Engineer: A tyrosine on a target helix, surrounded by residues from both antibody chains, marks this site. The target is a coil containing protein from Burkholderiaceae.

Target sequence: MNHRQLEKDIEHLEHVITRISGEDRIPLAYWRSRVDSVLTAELVPSQAQRVKRLNEALQALEARTKRIE

Starting antibody Fv: VH: QVQLVQSGAEVKKPGASVKVSCKASGYTFTDDDMHWVRQAPGQGLEWMGYIIPSYGAAKYNEKFKGKATMTSDTSASTAYMELSSLRSDDTAVYYCARLDLKEMSMDYWGQGTTVTVSS VL: DIVMTQSPSTLSASVGDRVTITCKASQSVRRFLAWYQQKPGKAPKLLISDASTLRSGVPSRFSGSGSGTEFTLTISSLQPDDFATYFCQQLNDLPFTFGQGTKLEIK

Modelled complex:
Amino acid sequence: MNHRQLEKDIEHLEHVITRISGEDRIPLAYWRSRVDSVLTAELVPSQAQRVKRLNEALQALEARTKRIE
Amino acid sequence: QVQLVQSGAEVKKPGASVKVSCKASGYTFTDDDMHWVRQAPGQGLEWMGYIIPSYGAAKYNEKFKGKATMTSDTSASTAYMELSSLRSDDTAVYYCARLDLKEMSMDYWGQGTTVTVSS
Amino acid sequence: DIVMTQSPSTLSASVGDRVTITCKASQSVRRFLAWYQQKPGKAPKLLISDASTLRSGVPSRFSGSGSGTEFTLTISSLQPDDFATYFCQQLNDLPFTFGQGTKLEIK
């Protein structure tokens, strides 16, 4: 497992997530797919905590979109 | 300048396999995802799936699971798609396209690789 | 899967005409809709993302509008270089799906 490459992916997702906040302009299905991919990786504890926060942020956005629909 | 250069045309017999390459330049290969799209002769475009080059995970359109295998080699900045158990209806042009994660758009496409499957 | 249906399938027009191509989604794709131009033997070229955002280097005679289930691509004054096939694509749900295409021909 290349932990350096995984760390870069997590950092990228963190930058994207801050842009998602408060907006319905992000295609949630794709970002769900991306976060799910990282969730299945072997993460060190600090990475696991960060990905959990990403997943929770995405879940909140998904719930907001579902409520509107 | 972002550029995607694909491997050349292939003629294959039914039952064979083929591996198409897509070499990226002009951007950091691991920053964005690589998608694959096919176009059968005289027909529309069909999304096949994508590879995450940063750690090699692929996601497939269900229609192409078992048919396509997507991989990448980050040291070569190259994405690959292998098609197995080729049939005549796999004849198509296969494109790689970069998904720019910041803009969420398929902004750069390879020139296409024609795969012809015939007896 | 979300079905994208374009109309018309073929459109004949003259240089200087205003043309409009419509893309209808089987369910809402919100604003996650792209338009592409494709010439024979060439890869698709991205014209418009997010329903209405014109990509850098694309002439301003191209514009896009719509949200939800109905979208339009408009070419305000048709030029010889614009005769091509046009596709819409939704990026709201996986699998991403394309419209069947609209062939714009010289009259």

Analyst: Every structure and outcome here is computed, with no experiment behind it. H: and L: mark the binder's heavy and light chains, each numbered sequentially; unprefixed residues are the target's.

Engineer: The first round makes H:Asp33 to Tyr and H:Lys59 to Gln. The aspartate hydrogen-bonds to Tyr30 and forms a salt bridge with Arg34; the lysine rests on Ser37. Good or bad for binding?

Analyst: Very bad, in the prediction. No reliable pose emerges. Losing the charge pair is a plausible cause, though either edit could contribute.

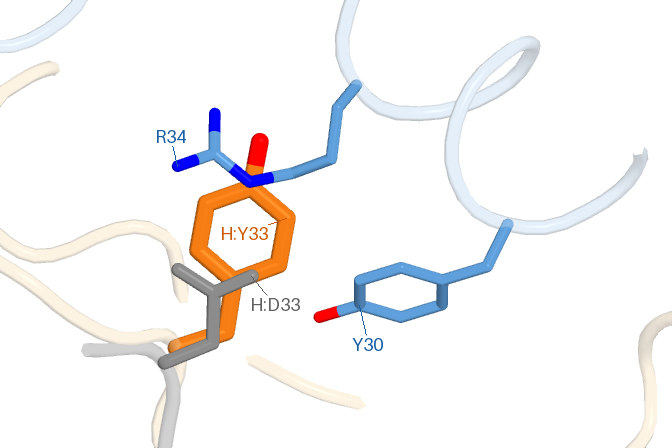
H:Asp33 to Tyr overlaid on the earlier pose, with the old side chain gray, the new one orange, and target Tyr30 and Arg34 blue. In every panel, a dashed line is a polar contact in that particular model; the description keeps to bonds found in a majority of the models.

Engineer: H:Tyr55 contacts Leu6, Asp9, Ser37 and Val38, while L:Arg55 has no steady partner. Do H:Tyr55 to Ser and L:Arg55 to Lys undermine the parent sequence, our best so far?

Analyst: Yes, they undermine its predicted binding. The pose is uncertain, so contacts cannot tell us which edit is responsible.

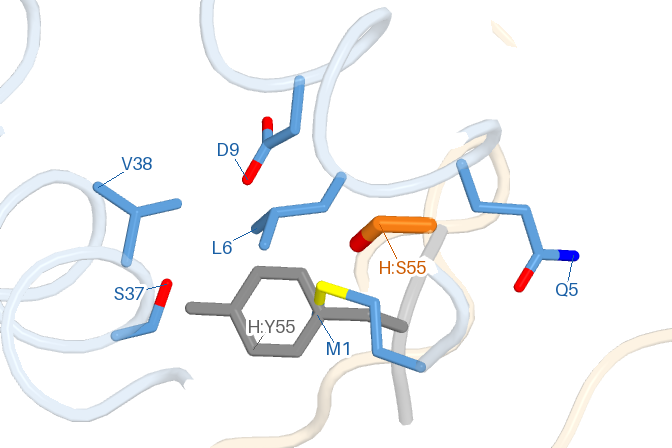
H:Tyr55 to Ser, with target Leu6, Asp9, Ser37 and Val38.

Engineer: L:Leu94 lies against Tyr30. If the binder carried L:Leu94 to Ile, would binding get stronger?

Analyst: No, it is expected to weaken instead, with no dependable pose. Isoleucine is similarly hydrophobic but branches nearer the backbone, so shape probably matters here.

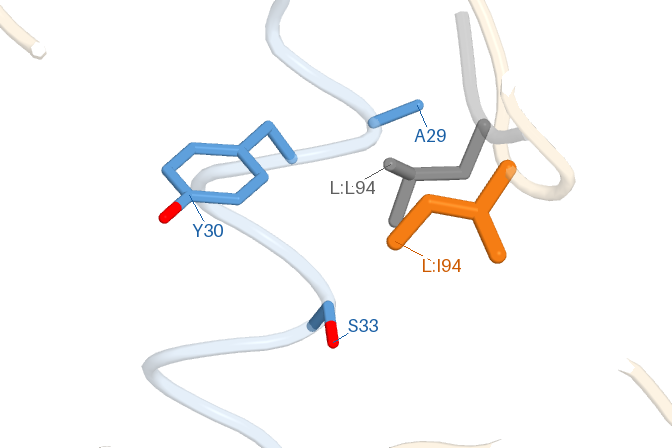
L:Leu94 to Ile, with target Ala29, Tyr30 and Ser33.

Engineer: H:Lys59 rests on Ser37, and L:Leu91 grazes Pro27. Do H:Lys59 to Arg and L:Leu91 to Trp hurt binding?

Analyst: No, predicted binding is essentially unchanged, and the parent sequence stays. The arginine hydrogen-bonds to Ser37 and the Asp36 backbone, while the tryptophan only brushes Pro27 and Tyr30. H:Thr74 loses its bond to Gln5, so gains and losses may cancel.

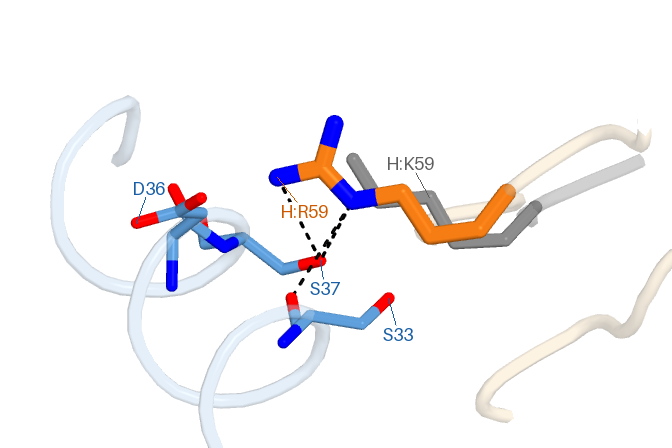
H:Lys59 to Arg, with target Ser33, Asp36 and Ser37.

Engineer: H:Leu101 nestles against His12, Tyr30 and Trp31. After H:Leu101 to Trp, how well does the antibody bind?

Analyst: Probably far less well than before. The prediction cannot place it confidently; the large indole may not fit among those target rings.

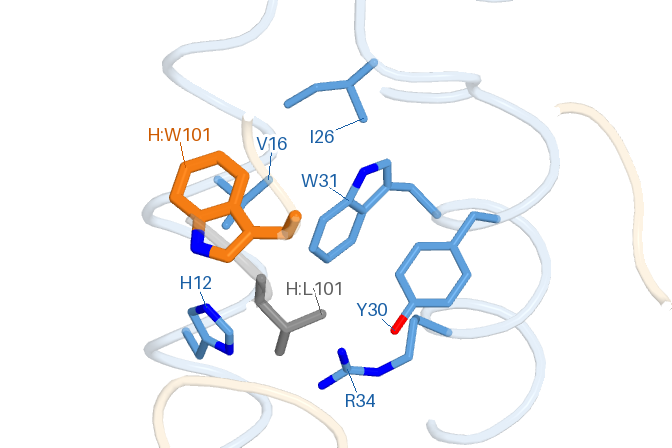
H:Leu101 to Trp, with target His12, Tyr30 and Trp31.

Engineer: L:Phe32 covers the loop residues Arg25, Ile26 and Pro27, and L:Leu94 meets Tyr30. Do L:Phe32 to Leu and L:Leu94 to His improve recognition?

Analyst: No, predicted recognition worsens sharply, leaving no trustworthy pose. A polar histidine may suit the Tyr30 contact poorly, but this round doesn't separate the edits.

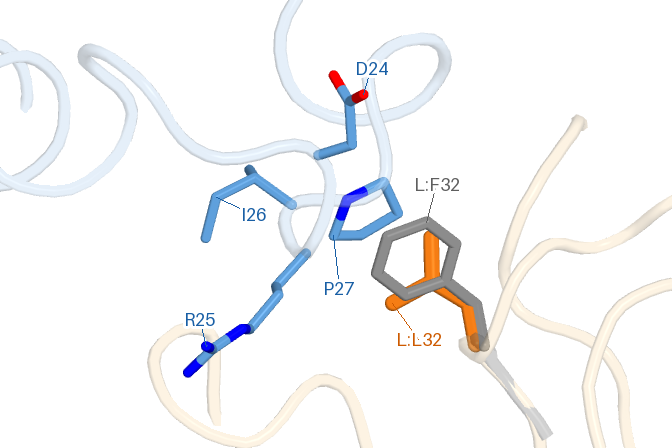
L:Phe32 to Leu overlaid on the earlier pose, with target Arg25, Ile26 and Pro27.

Engineer: Take L:Phe32 to Leu with L:Leu91 to Ile, where the old residues respectively cover that loop and graze Pro27. Good or bad for binding?

Analyst: Good, by prediction, and both enter the parent sequence. L:Leu32 keeps the loop contacts and L:Ile91 settles against Pro27. A closer fit there may outweigh the heavy chain's lost hydrogen bonds to Gln5 and Val38. This also casts suspicion on the previous round's histidine.

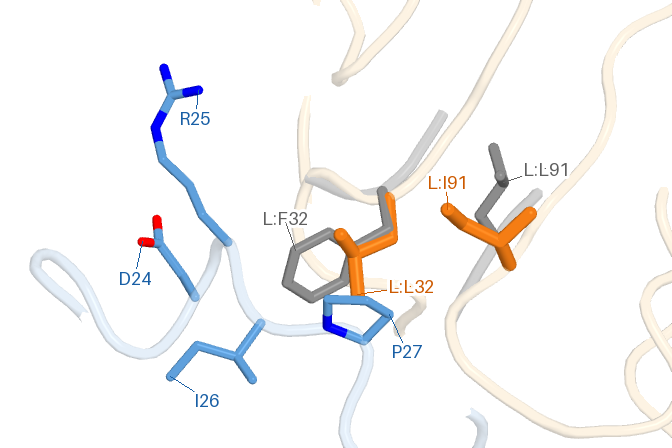
L:Phe32 to Leu and L:Leu91 to Ile, with target Arg25, Ile26 and Pro27.

Engineer: H:Ala57 hardly reaches Ser37, and H:Lys102 just brushes His12. Do H:Ala57 to Tyr and H:Lys102 to Tyr undermine what the parent sequence does well?

Analyst: No, the variant keeps pace in predicted binding, but isn't carried forward. H:Tyr57 leans on Ser37, while H:Tyr102 hydrogen-bonds to His15 and contacts Val16 and Arg19. H:Ser54 loses a bond to Asp9, which may offset the added surface.

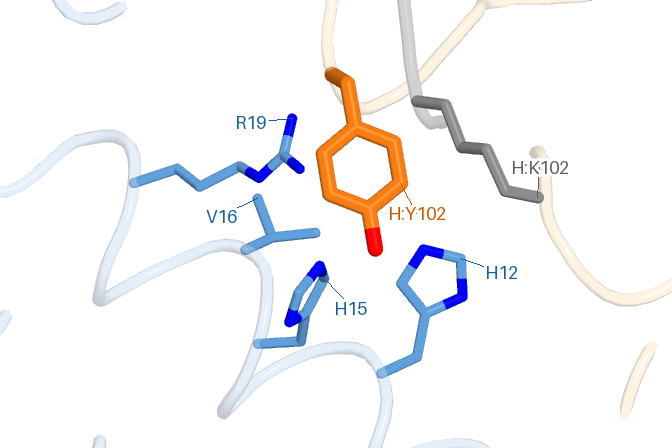
H:Lys102 to Tyr, with target His12, His15, Val16 and Arg19.

Engineer: H:Tyr55 now touches Met1, Leu6, Asp9 and Val38. With H:Tyr55 to Ser alone, would binding get stronger?

Analyst: Yes, it is predicted to strengthen, and the edit is kept. Serine touches only Met1, so the contacts don't explain the gain. Its earlier setback may reflect the accompanying edit or the different parent sequence.

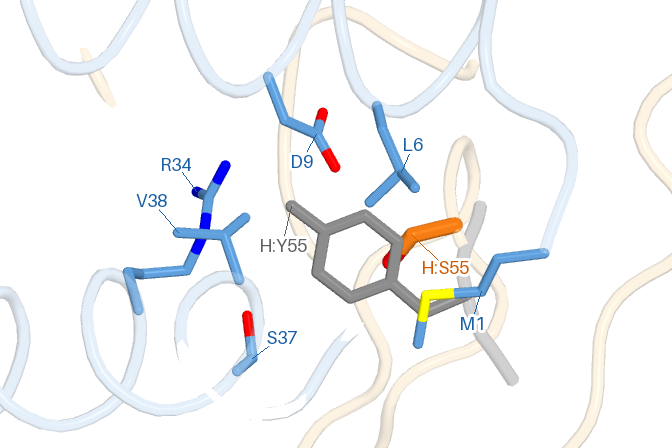
H:Tyr55 to Ser, with target Met1, Leu6, Asp9 and Val38.

Engineer: H:Ser55 touches Met1, and H:Leu99 presses against Tyr30. Do H:Ser55 to Gly and H:Leu99 to Asp hurt binding?

Analyst: Yes, they badly hurt computed binding, and the pose is unresolved. Burying a charge against Tyr30 would probably be costly, and glycine may also loosen its loop.

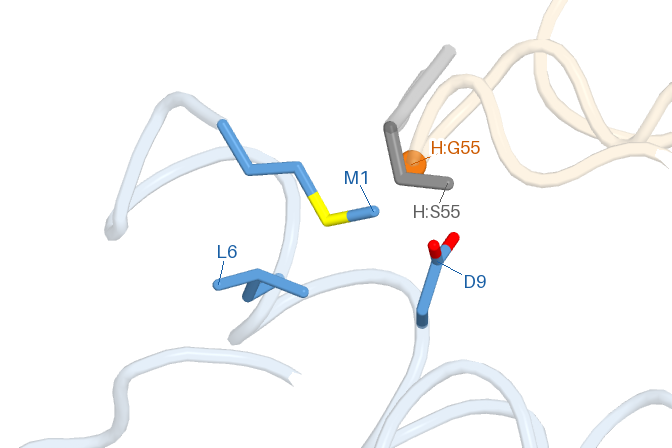
H:Ser55 to Gly overlaid on the earlier pose, with target Met1, Leu6 and Asp9.

Engineer: H:Asp33 still bonds to Tyr30 and pairs with Arg34. After H:Asp33 to Tyr by itself, how well does the antibody bind?

Analyst: Probably far less well, with no convincing modelled pose. This isolates the edit, and suggests that a bulky neutral ring cannot replace a small carboxylate serving both partners.

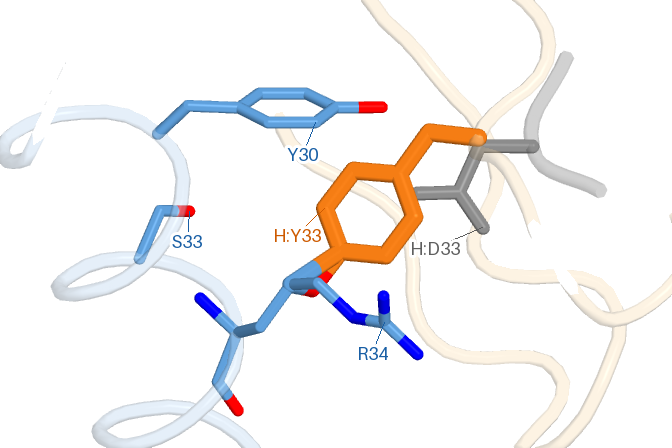
H:Asp33 to Tyr, with target Tyr30, Ser33 and Arg34.

Engineer: L:Arg30 hydrogen-bonds to the backbone of Asp24 and Ile26, while L:Ile91 now only skims Pro27. Do L:Arg30 to Asn and L:Ile91 to Met improve recognition?

Analyst: No, modelled recognition worsens. The asparagine finds no stable partner, and the methionine also just skims Pro27. The lost bonds or the changed shape near the proline could be responsible.

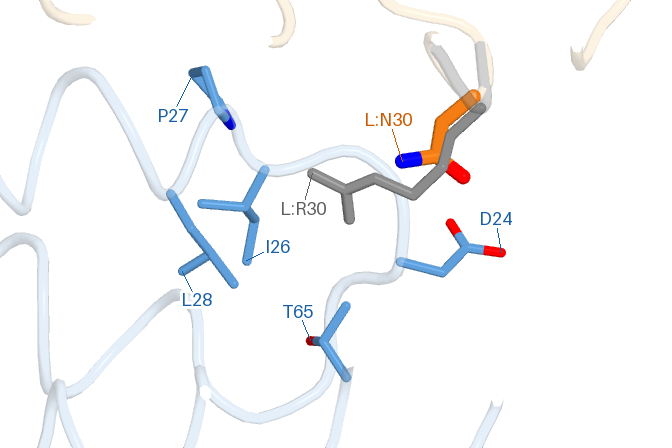
L:Arg30 to Asn, with target Asp24, Ile26 and Pro27.

Engineer: H:Ile52 lies against Arg34, and L:Arg30 has those same backbone bonds. Good or bad for binding: H:Ile52 to Val with L:Arg30 to Ser?

Analyst: Good, according to the prediction, and both are kept. Valine retains the Arg34 contact, while serine merely brushes Arg25, so the arginine's bonds appear dispensable. H:Leu101 leaves His12 but gains a backbone hydrogen bond to Arg19; H:Ser55 meets Asp9, and H:Ala57 meets Met1. The smaller side chains may let the antibody reseat, though neither earns credit alone.

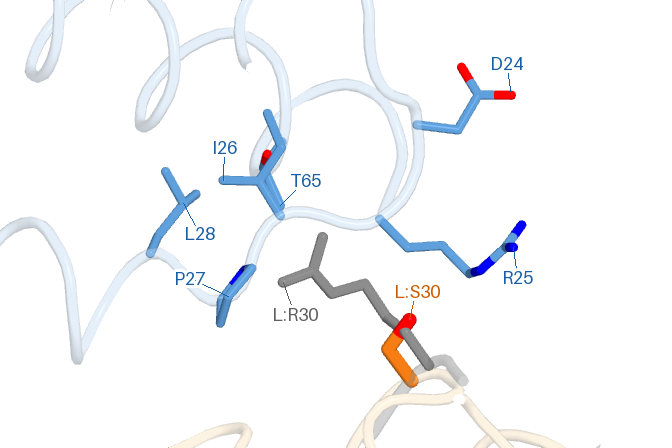
L:Arg30 to Ser, with target Asp24, Arg25 and Ile26.

Engineer: H:Tyr50 contacts Tyr30 and Arg34 and hydrogen-bonds to Ser33; L:Leu94 also flanks Tyr30. Do H:Tyr50 to Val and L:Leu94 to Phe undermine the parent sequence?

Analyst: Yes, predicted binding suffers greatly. The phenylalanine reaches Ala29, Tyr30 and Ser33, but the valine scarcely meets Tyr30. Losing the ring and hydroxyl of H:Tyr50 is a likely cause, though the phenylalanine may share the blame.

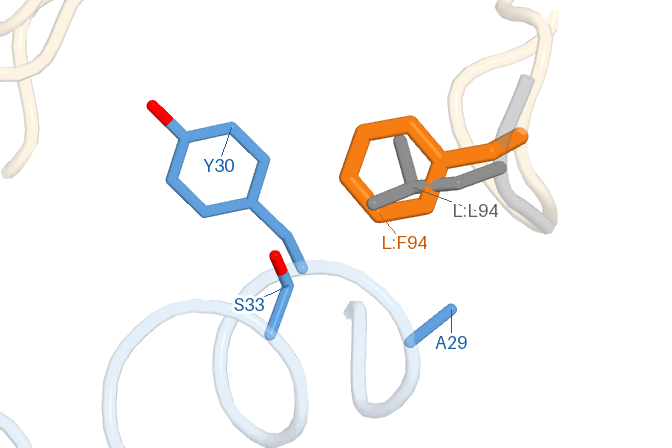
L:Leu94 to Phe, with target Ala29, Tyr30 and Ser33.

Engineer: H:Ser55 touches Asp9, and L:Arg31 sits against the like-charged Arg25. With H:Ser55 to Lys and L:Arg31 to Lys, would binding get stronger?

Analyst: No, it is expected to weaken greatly. H:Lys55 bonds to the Ser37 backbone instead of pairing with Asp9, L:Lys31 has no lasting contact, and H:Ala57 leaves Met1. The long lysine may disturb that heavy-chain loop, or the Arg25 contact may be useful despite the repulsion.

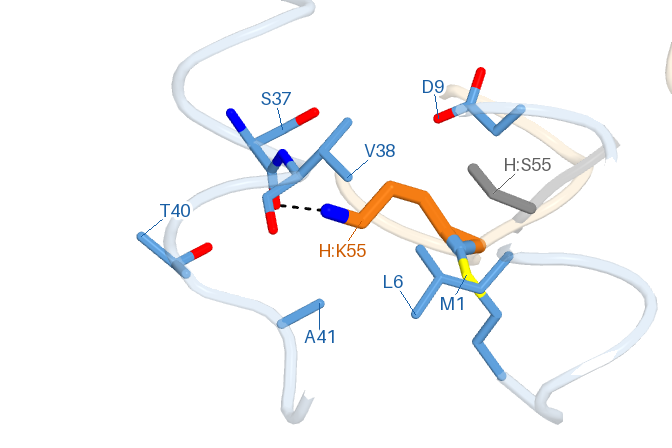
H:Ser55 to Lys, with target Met1, Asp9 and Ser37.

Engineer: Which design comes out best overall?

Analyst: The one carrying H:Ile52 to Val, H:Tyr55 to Ser, L:Arg30 to Ser, L:Phe32 to Leu and L:Leu91 to Ile. Its predicted binding is far better than the starting design's, with a confidently modelled interface.

Final sequence: VH: QVQLVQSGAEVKKPGASVKVSCKASGYTFTDDDMHWVRQAPGQGLEWMGYIVPSSGAAKYNEKFKGKATMTSDTSASTAYMELSSLRSDDTAVYYCARLDLKEMSMDYWGQGTTVTVSS VL: DIVMTQSPSTLSASVGDRVTITCKASQSVSRLLAWYQQKPGKAPKLLISDASTLRSGVPSRFSGSGSGTEFTLTISSLQPDDFATYFCQQINDLPFTFGQGTKLEIK

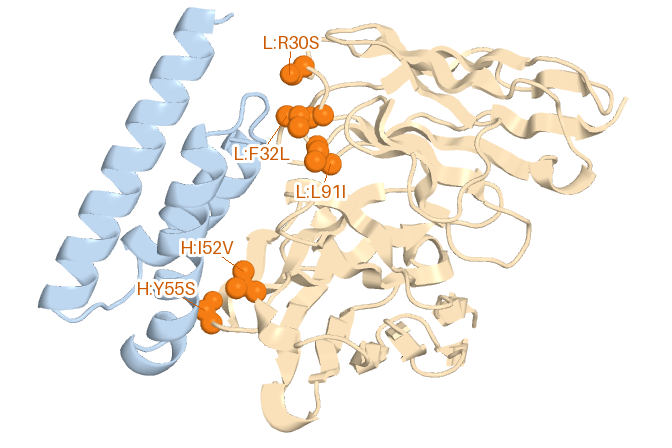
The final complex, with the target pale blue, the binder pale orange and the changed side chains as orange spheres.

Engineer: So what does this target want from a binder?

Analyst: The predictions favor enclosing Tyr30, with hydrogen bonds from H:Asp33 and H:His35 and hydrophobic or aromatic walls from H:Tyr50, H:Leu99, H:Met104, L:Leu94 and L:Phe96. Acidic side chains meet the target's arginines, H:Asp33 at Arg34 and L:Asp50 at Arg25. Leucines at H:101 and L:32 cover Trp31 and Pro27, respectively.

Around that core, they favor compact residues: serine at H:55 and, with evidence only from paired edits, H:Val52, L:Ser30 and L:Ile91. Extra aromatic contacts at the rim bring no clear predicted gain. The predictions argue against large rings at H:33 or H:101 and against replacing L:Leu94, and, less conclusively, against a charge at H:99, lysine at H:55 or shrinking H:Tyr50.